# Single replacements in an antibody Fv against ferrous iron transport protein A

The target is ferrous iron transport protein A from Eubacteriales: MPLFKAKPGYTGHIKAVSGNEKIRKFLFTLGCSEGEEITLISILANNYIISVKESRYAIDGKMAKAIEIA

The starting Fv, with heavy (HC) and light (LC) chains each numbered sequentially, is: VH: EVQLVQSGAEVKKPGSSVKVSCKASGGTFENYTISWVRQAPGQGLEWMGVILILIDTTNYAQKFQGRVTITADESTSTAYMELSSLRSEDTAVYYCARGPKNRGEGTFLYWGQGTLVTVSS VL: NFMLTQPHSVSESPGKTVTISCTRSSGSIESKSLQWYQQRPGSAPTTVIYEGSNRPSGVPDRFSGSIDSSSNSASLTISGLKTEDEADYYCQSYDLSLRSAVFGGGTKLTVL

Structure prediction before any mutation:
């Protein structure tokens, strides 16, 4: 399922990253790659607050849809 | 080596617009985020907004929403900030700033030299 | 949706150590999103600390950054103070909910 549908507190591993080349490249620059651990910390004002490689980022729903999880 | 070189100082009348350029060198331009920060005389640093060049996405501080437009031209490795409906309070030095490669939009490692914009009648 | 509070000014003698504080008003202070900038008069800012404690290339090791979670604050420490260290210093963090950079008000360091 996409991270977009996960609830805050989800922790798991990225199964795949979809979307166009630019979306994938951007997410890879944050460390969002297949097999990497990801946590959805919270959803604040249309921002999905994630933790990847011990760093926090705010991504929008379009990017959260591109991250496939278990 | 990373460099951010900005356009020259400008004198503008109230009600007009200004467009400041920021030419980046070093590294791959589309992988960067470019933020714009201003500083009024004798005042602190004020964040205006950012462009995530790779995904062509902008985010603006609430104060500037509706007056600021940040763009980038990948072919010239240049970011732009345009501020419209200028007032005397917009007199400031305008800086572009860039974060580290592979990081989000919130860390500035490299700064442009600044562009003084003076708004006077 | 938070503020960063810095002392307005600090002063110290050459060769001594000074510490500049930066206190976050709400939410936890995080090293991964905490920077320090130096601005000498008439010049653009330069980055002296990023991500809590990292120094960019060319920044002397007498500049150090730290986080104190119990006081929800960061500190910039400058040892072996030199007259060229006289500048304004800004801390900066990032508001994830607003996707906005937040600057402290700045601290004027005077080297007497």
């Amino acid at each position: 399922m996409p991270l977009f549908k996960a609830k805050p507190g989800y922790t798991g591993h990225i199964k795949a990253v979809s979307g166009n080349e630019k979306i994938r490249k951007f997410l890879f620059t944050l460390g969002c790659s297949e097999g990497e651990e990801i946590t959805l910390i919270s959803i604040l004002a249309n921002n999905y607050i994630i933790s990847v490689k011990e760093s926090r980022y705010a991504i929008d729903g379009k990017m959260a849809k591109a991250i496939e999880i278990a | 080596e990373v460099q951010l070189v900005q356009s020259g100082a400008e004198v503008k009348k109230p009600g007009s617009s200004v467009k400041v350029s920021c030419k980046a060198s070093g590294g791959t331009f589309e992988n960067y985020t470019i933020s714009w920060v201003r500083q009024a005389p004798g005042q602190g640093l004020e964040w205006m907004g950012v462009i995530l060049i790779l995904i062509d996405t902008t985010n603006y501080a609430q104060k500037f929403q509706g007056r600021v437009t940040i763009t980038a031209d990948e072919s010239t490795s240049t970011a732009y900030m345009e501020l419209s409906s200028l007032r005397s309070e917009d007199t400031a030095v305008y800086y572009c700033a860039r974060g580290p490669k592979n990081r989000g939009e919130g860390t500035f490692l490299y700064w442009g030299q600044g562009t003084l914009v003076t708004v006077s009648s | 949706n938070f503020m960063l509070t810095q002392p307005h000014s600090v002063s110290e003698s050459p060769g001594k150590t000074v510490t500049i504080s930066c206190t976050r008003s709400s939410g936890s202070i995080e090293s991964k999103s905490l920077q320090w900038y130096q601005q000498r008069p008439g010049s653009a800012p330069t980055t002296v600390i990023y991500e809590g404690s990292n120094r960019p290339s060319g920044v002397p090791d007498r500049f150090s950054g730290s986080i104190d979670s119990s006081s929800n604050s960061a500190s910039l420490t400058i040892s072996g103070l030199k007259t060229e260290d006289e500048a304004d210093y800004y801390c900066q963090s990032y508001d994830l909910s607003l996707r906005s950079a937040v600057f402290g008000g700045g601290t004027k360091l005077t080297v007497l």

All structures and outcomes described here are model predictions, and none comes from an experiment.

## 1. LC S33E

LC S33, in CDR-L1, has no lasting contact with the target. With glutamate in its place, the modelled interface improves greatly, and the variant becomes the working design. LC E33 forms a salt bridge with target R56, so the gain probably comes from a longer side chain reaching that residue. Meanwhile, LC E30 loses its own bridge to R56, LC R24 brings a like charge nearby, and HC N102 leaves target T29.

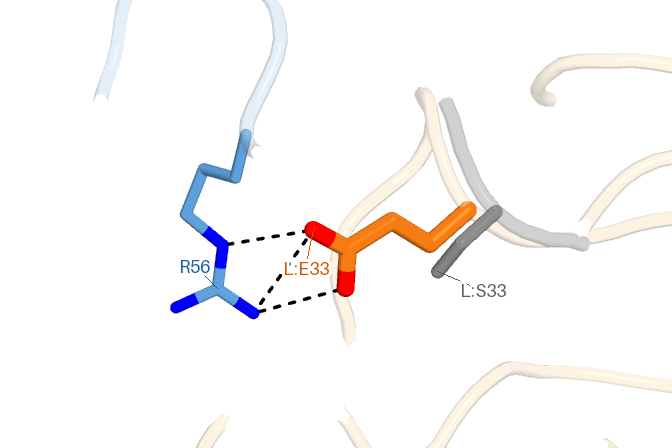
LC S33E beside target R56, with the old side chain gray, the new one orange and target residues blue. Each close-up shows one of several predicted models, with close polar atoms joined by dashes; a bond that most other predictions lack is treated as absent in the text.

## 2. HC L52H

Histidine replaces the CDR-H2 leucine that rests against target F26. The variant comes out behind in the prediction. HC H52 still meets F26, but a polar ring may suit this hydrophobic partner less well. Across the interface, LC S97 loses its contacts with target L44 and N47, and LC R99 its hydrogen bond to target A58.

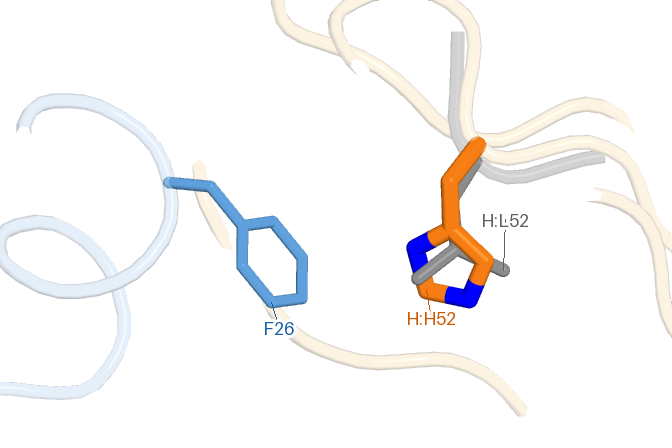
HC L52H beside target F26.

## 3. HC L52F

The same leucine, next to target F26, becomes phenylalanine. This is predicted to diminish binding sharply, so leucine stays. No reliable bound arrangement emerges. Since both rings fare poorly, the position probably depends on leucine's size and shape as well as its hydrophobicity.

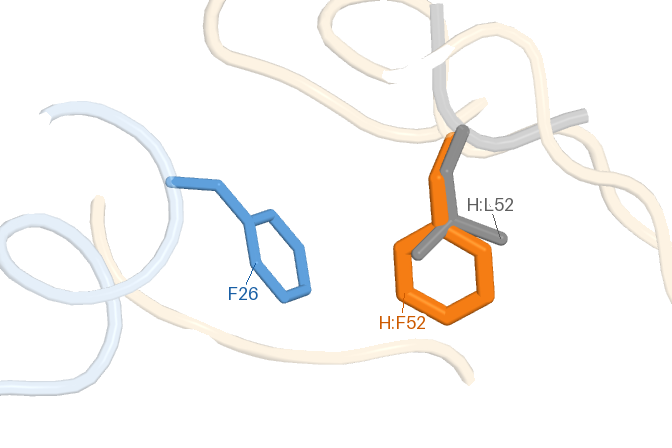
HC L52F with target F26.

## 4. LC S97Q

LC S97, in CDR-L3, touches target L44 and makes a backbone hydrogen bond to target N47. Glutamine here is predicted to boost binding and joins the working design. The N47 bond persists while the L44 contact goes. LC L96 adds its own backbone bond to N47, and HC N102 returns to target T29, suggesting an indirect benefit from better-seated loops.

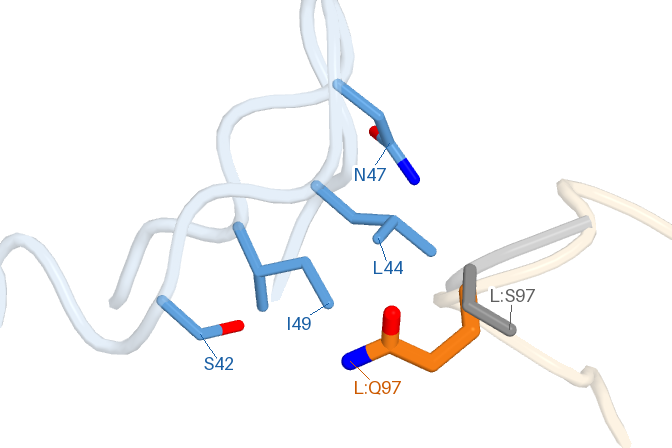
LC S97Q among target S42, L44, N47 and I49.

## 5. LC R99H

This trial puts histidine in place of a CDR-L3 arginine that lies against target N47 and A58 and hydrogen-bonds to the A58 backbone. The modelled interface deteriorates severely, and arginine is retained. The Fv cannot be placed with confidence, perhaps because histidine is too short to supply both the packing and the bond.

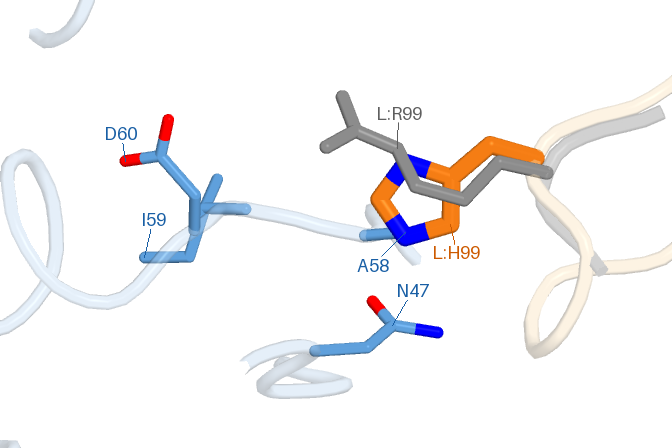
LC R99H, laid onto the earlier design's pose, with target N47, A58, I59 and D60.

## 6. HC G104S

HC G104, in CDR-H3, only grazes target L30 and Y57. Serine leaves the prediction essentially level and is not adopted. It finds no consistent partner, so its hydroxyl appears to add nothing.

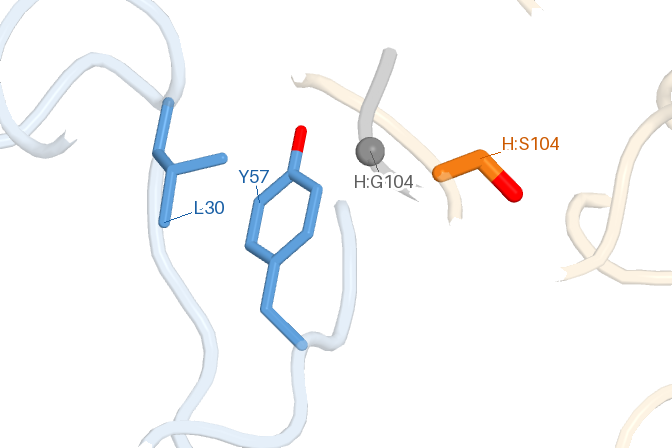
HC G104S near target L30 and Y57.

## 7. HC L54G

Glycine replaces the CDR-H2 leucine nestled against K22, K25 and F26 on a target helix. The variant is expected to be a much weaker binder and is set aside. Its position on the target is uncertain. Removing the side chain probably sacrifices hydrophobic packing and may loosen the loop.

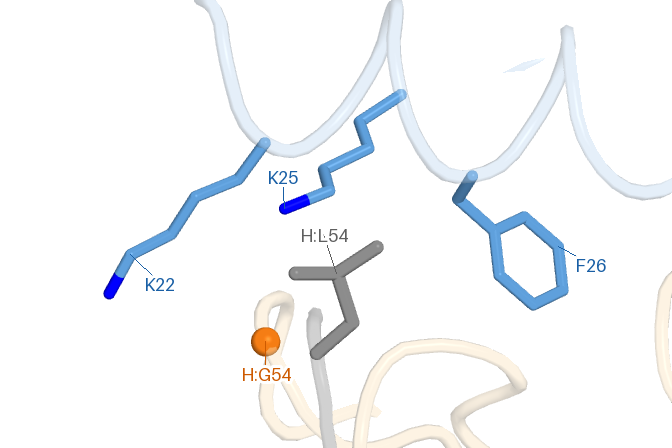
HC L54G with target K22, K25 and F26.

## 8. HC K101I

HC K101, in CDR-H3, makes no sustained contact with the target. The isoleucine variant comes out ahead in the prediction and becomes the working design. HC I101 settles against target F26 and T29, plausibly extending the hydrophobic cluster that CDR-H2 forms around F26.

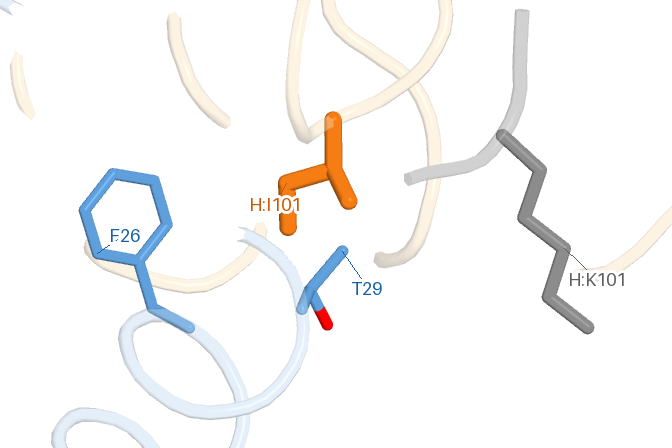
HC K101I with target F26 and T29, the old binder laid onto the new pose.

## 9. HC N31D

Aspartate replaces the CDR-H1 asparagine that hydrogen-bonds to target K25. Predicted binding stays about the same, and asparagine remains. HC D31 makes a salt bridge with K25, but the cost of stripping water from a charged group may offset the added attraction.

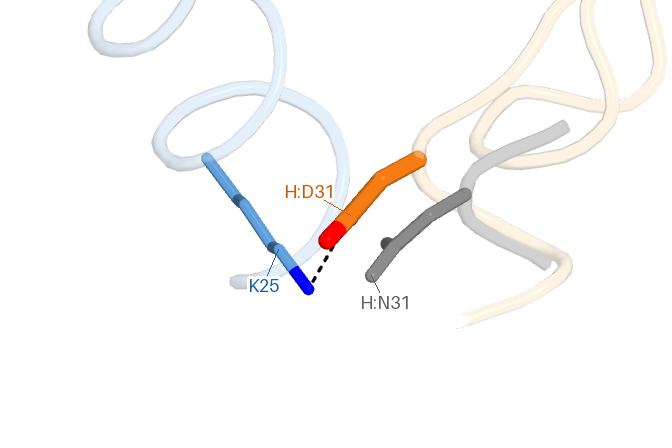
HC N31D beside target K25.

## 10. LC E30Y

LC E30, in CDR-L1, now only brushes target R56. With tyrosine here, the modelled interface is about as good, and the working design stands. LC Y30 hydrogen-bonds to the backbone of target E54, and LC R24 no longer sits close to R56. The contacts do not explain why these changes bring no gain.

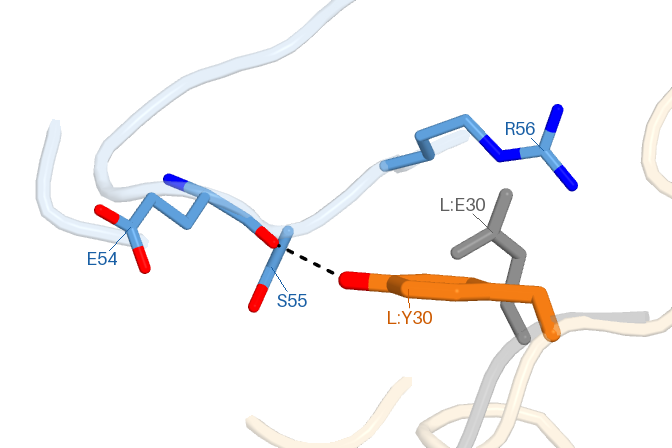
LC E30Y with target E54, S55 and R56.

## 11. LC L96V

Valine replaces a CDR-L3 leucine that covers target strand residues I49, R56, Y57 and A58 and makes a backbone hydrogen bond to target N47. A weaker binder is expected, so leucine is kept. LC V96 covers the same residues but loses the backbone bond, although LC R99 gains a hydrogen bond to N47. The shorter, β-branched side chain may fit less snugly and shift the loop.

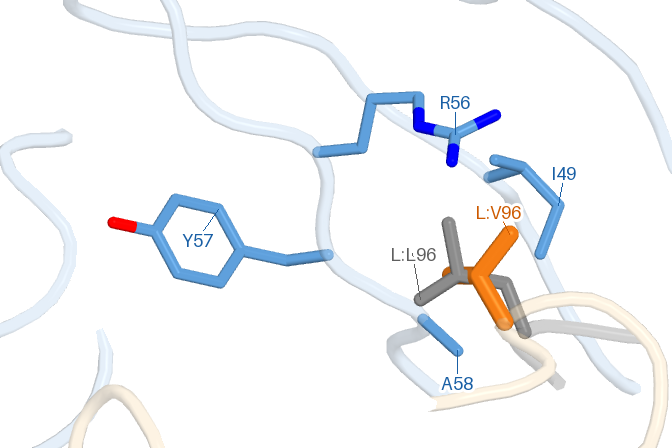
LC L96V against target I49, R56, Y57 and A58.

## 12. LC S28E

LC S28, in CDR-L1, has only marginal contact with target R56. Glutamate comes out neither ahead nor behind in the prediction and is not carried forward. It too scarcely reaches R56, so the position seems too peripheral for its charge to help.

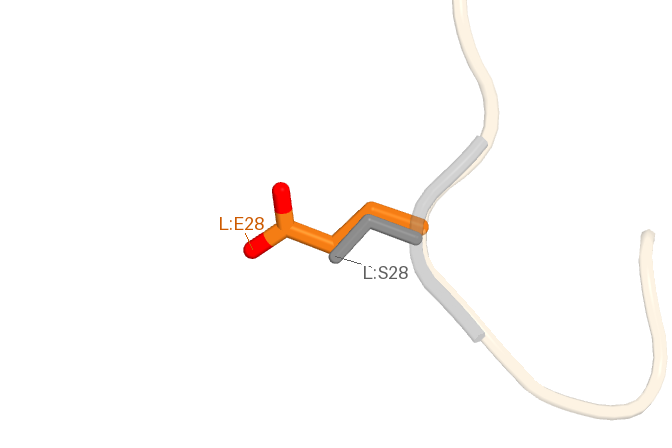
Close-up of LC S28E, with no target residue near enough to draw.

## 13. LC E30D

Aspartate shortens LC E30, which lies at the fringe of target R56. Expected binding is largely unchanged, and glutamate stays. LC D30 forms a salt bridge with R56, and the close approach of LC R24 disappears. With LC E33 already engaging R56, another acid may be redundant.

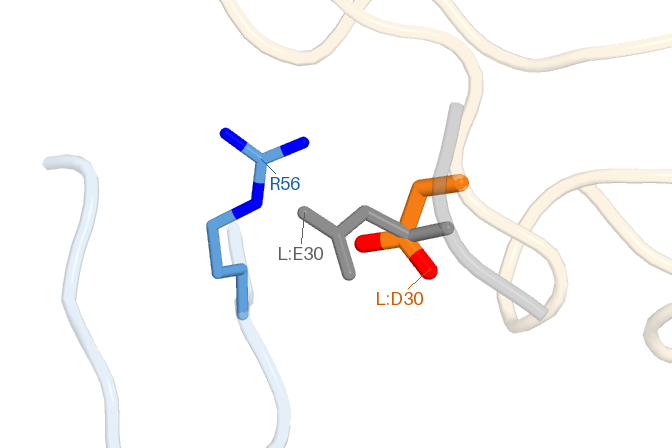
LC E30D beside target R56.

## 14. LC E33K

This replacement reverses the charge of LC E33, the salt-bridge partner of target R56. The variant comes out roughly level in the prediction, so the working design keeps glutamate. LC K33 hydrogen-bonds to the R56 backbone while LC E30 resumes its salt bridge. LC R24 is no longer near R56, and HC I101 loses target T29. Reaching R56 apparently matters more here than charge, at least when a neighbouring acid can take over.

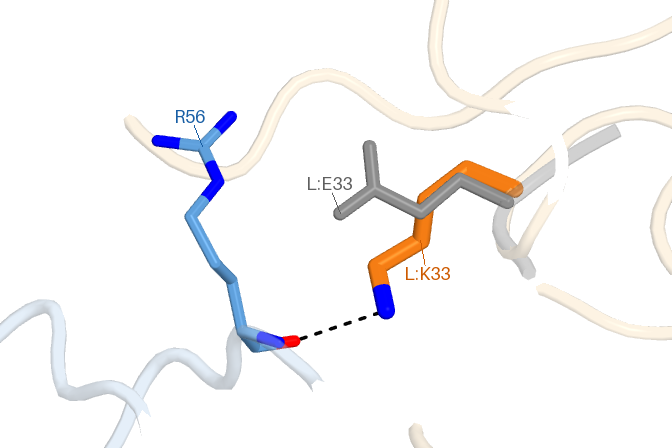
LC E33K beside target R56.

## 15. HC L54K

Lysine takes the place of HC L54, which lies against target K22, K25 and F26. The variant falls far behind in the prediction and is dropped. No dependable pose is found, but a positive charge beside the target lysines is likely to be repelled, and lysine offers F26 a poorer hydrophobic surface.

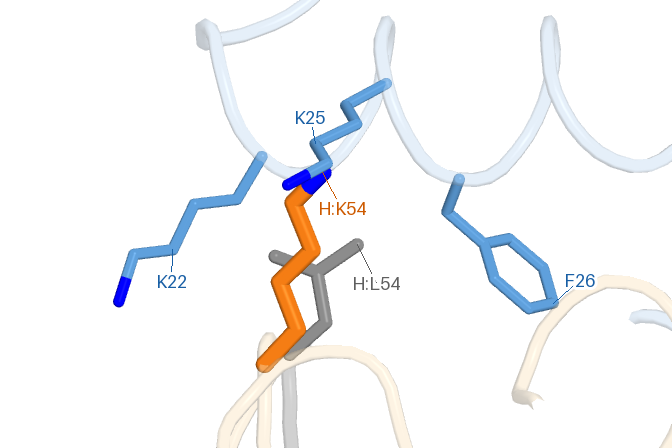
HC L54K, laid onto the earlier design's pose, with target K22, K25 and F26.

## 16. HC I55Y

HC I55, in CDR-H2, contacts target F26 and M63. With tyrosine, the modelled interface deteriorates markedly, and isoleucine is retained. HC Y55 keeps M63 but trades F26 for target I23. Target K22 loses both its packing with HC L54 and its salt bridge with framework residue HC E74, suggesting that the bulky ring displaces the loop along the helix.

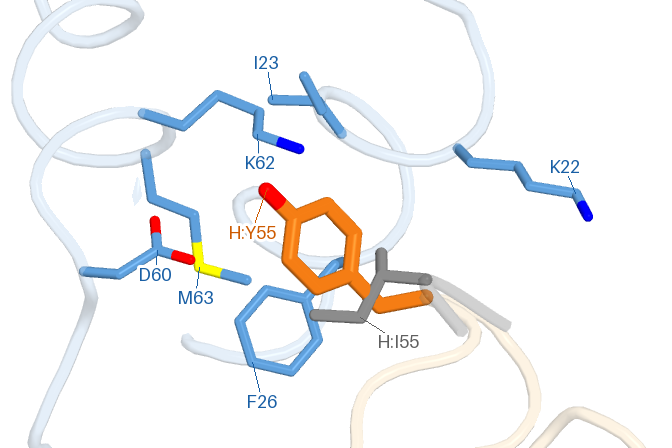
HC I55Y among target K22, I23, F26, D60, K62 and M63.

## The final design and what the target favors

The best design combines LC S33E, LC S97Q and HC K101I. Its interface is confidently modelled, and it is expected to be a far stronger binder than the starting Fv.

Its sequence is: VH: EVQLVQSGAEVKKPGSSVKVSCKASGGTFENYTISWVRQAPGQGLEWMGVILILIDTTNYAQKFQGRVTITADESTSTAYMELSSLRSEDTAVYYCARGPINRGEGTFLYWGQGTLVTVSS VL: NFMLTQPHSVSESPGKTVTISCTRSSGSIESKELQWYQQRPGSAPTTVIYEGSNRPSGVPDRFSGSIDSSSNSASLTISGLKTEDEADYYCQSYDLQLRSAVFGGGTKLTVL

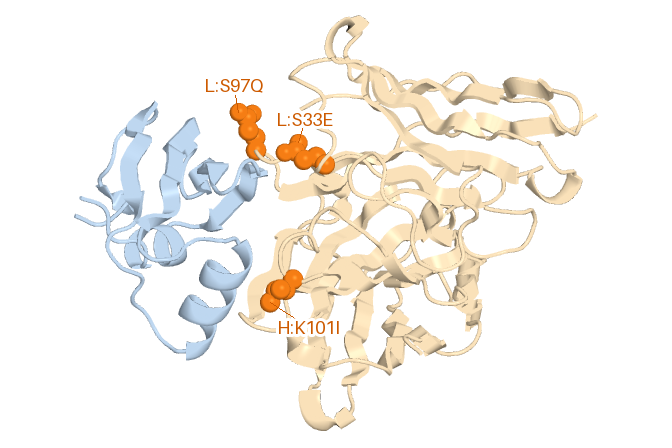
The final complex, with the target pale blue, the binder pale orange and side chains that differ from the start as orange spheres.

On the target helix, the predictions favor branched aliphatic side chains around F26: leucine at HC 52 and 54, and isoleucine at HC 55 and 101. Polar partners border this cluster, with HC E30 and HC N31 meeting target K25 and HC E74 meeting target K22.

On the target strands, they favor leucine at LC 96, glutamine at LC 97 and arginine at LC 99, which together cover the surface around A58 and hydrogen-bond to N47 and A58. Target R56 is best served by a long side chain at LC 33, either glutamate or lysine, with an acid within reach.

The predictions disfavor the rings tried at HC 52 and 55, glycine or lysine at HC 54, and shorter side chains at LC 96 and 99. The polar replacements at HC 31, HC 104, LC 28 and LC 30 make little predicted difference, even where they create a salt bridge.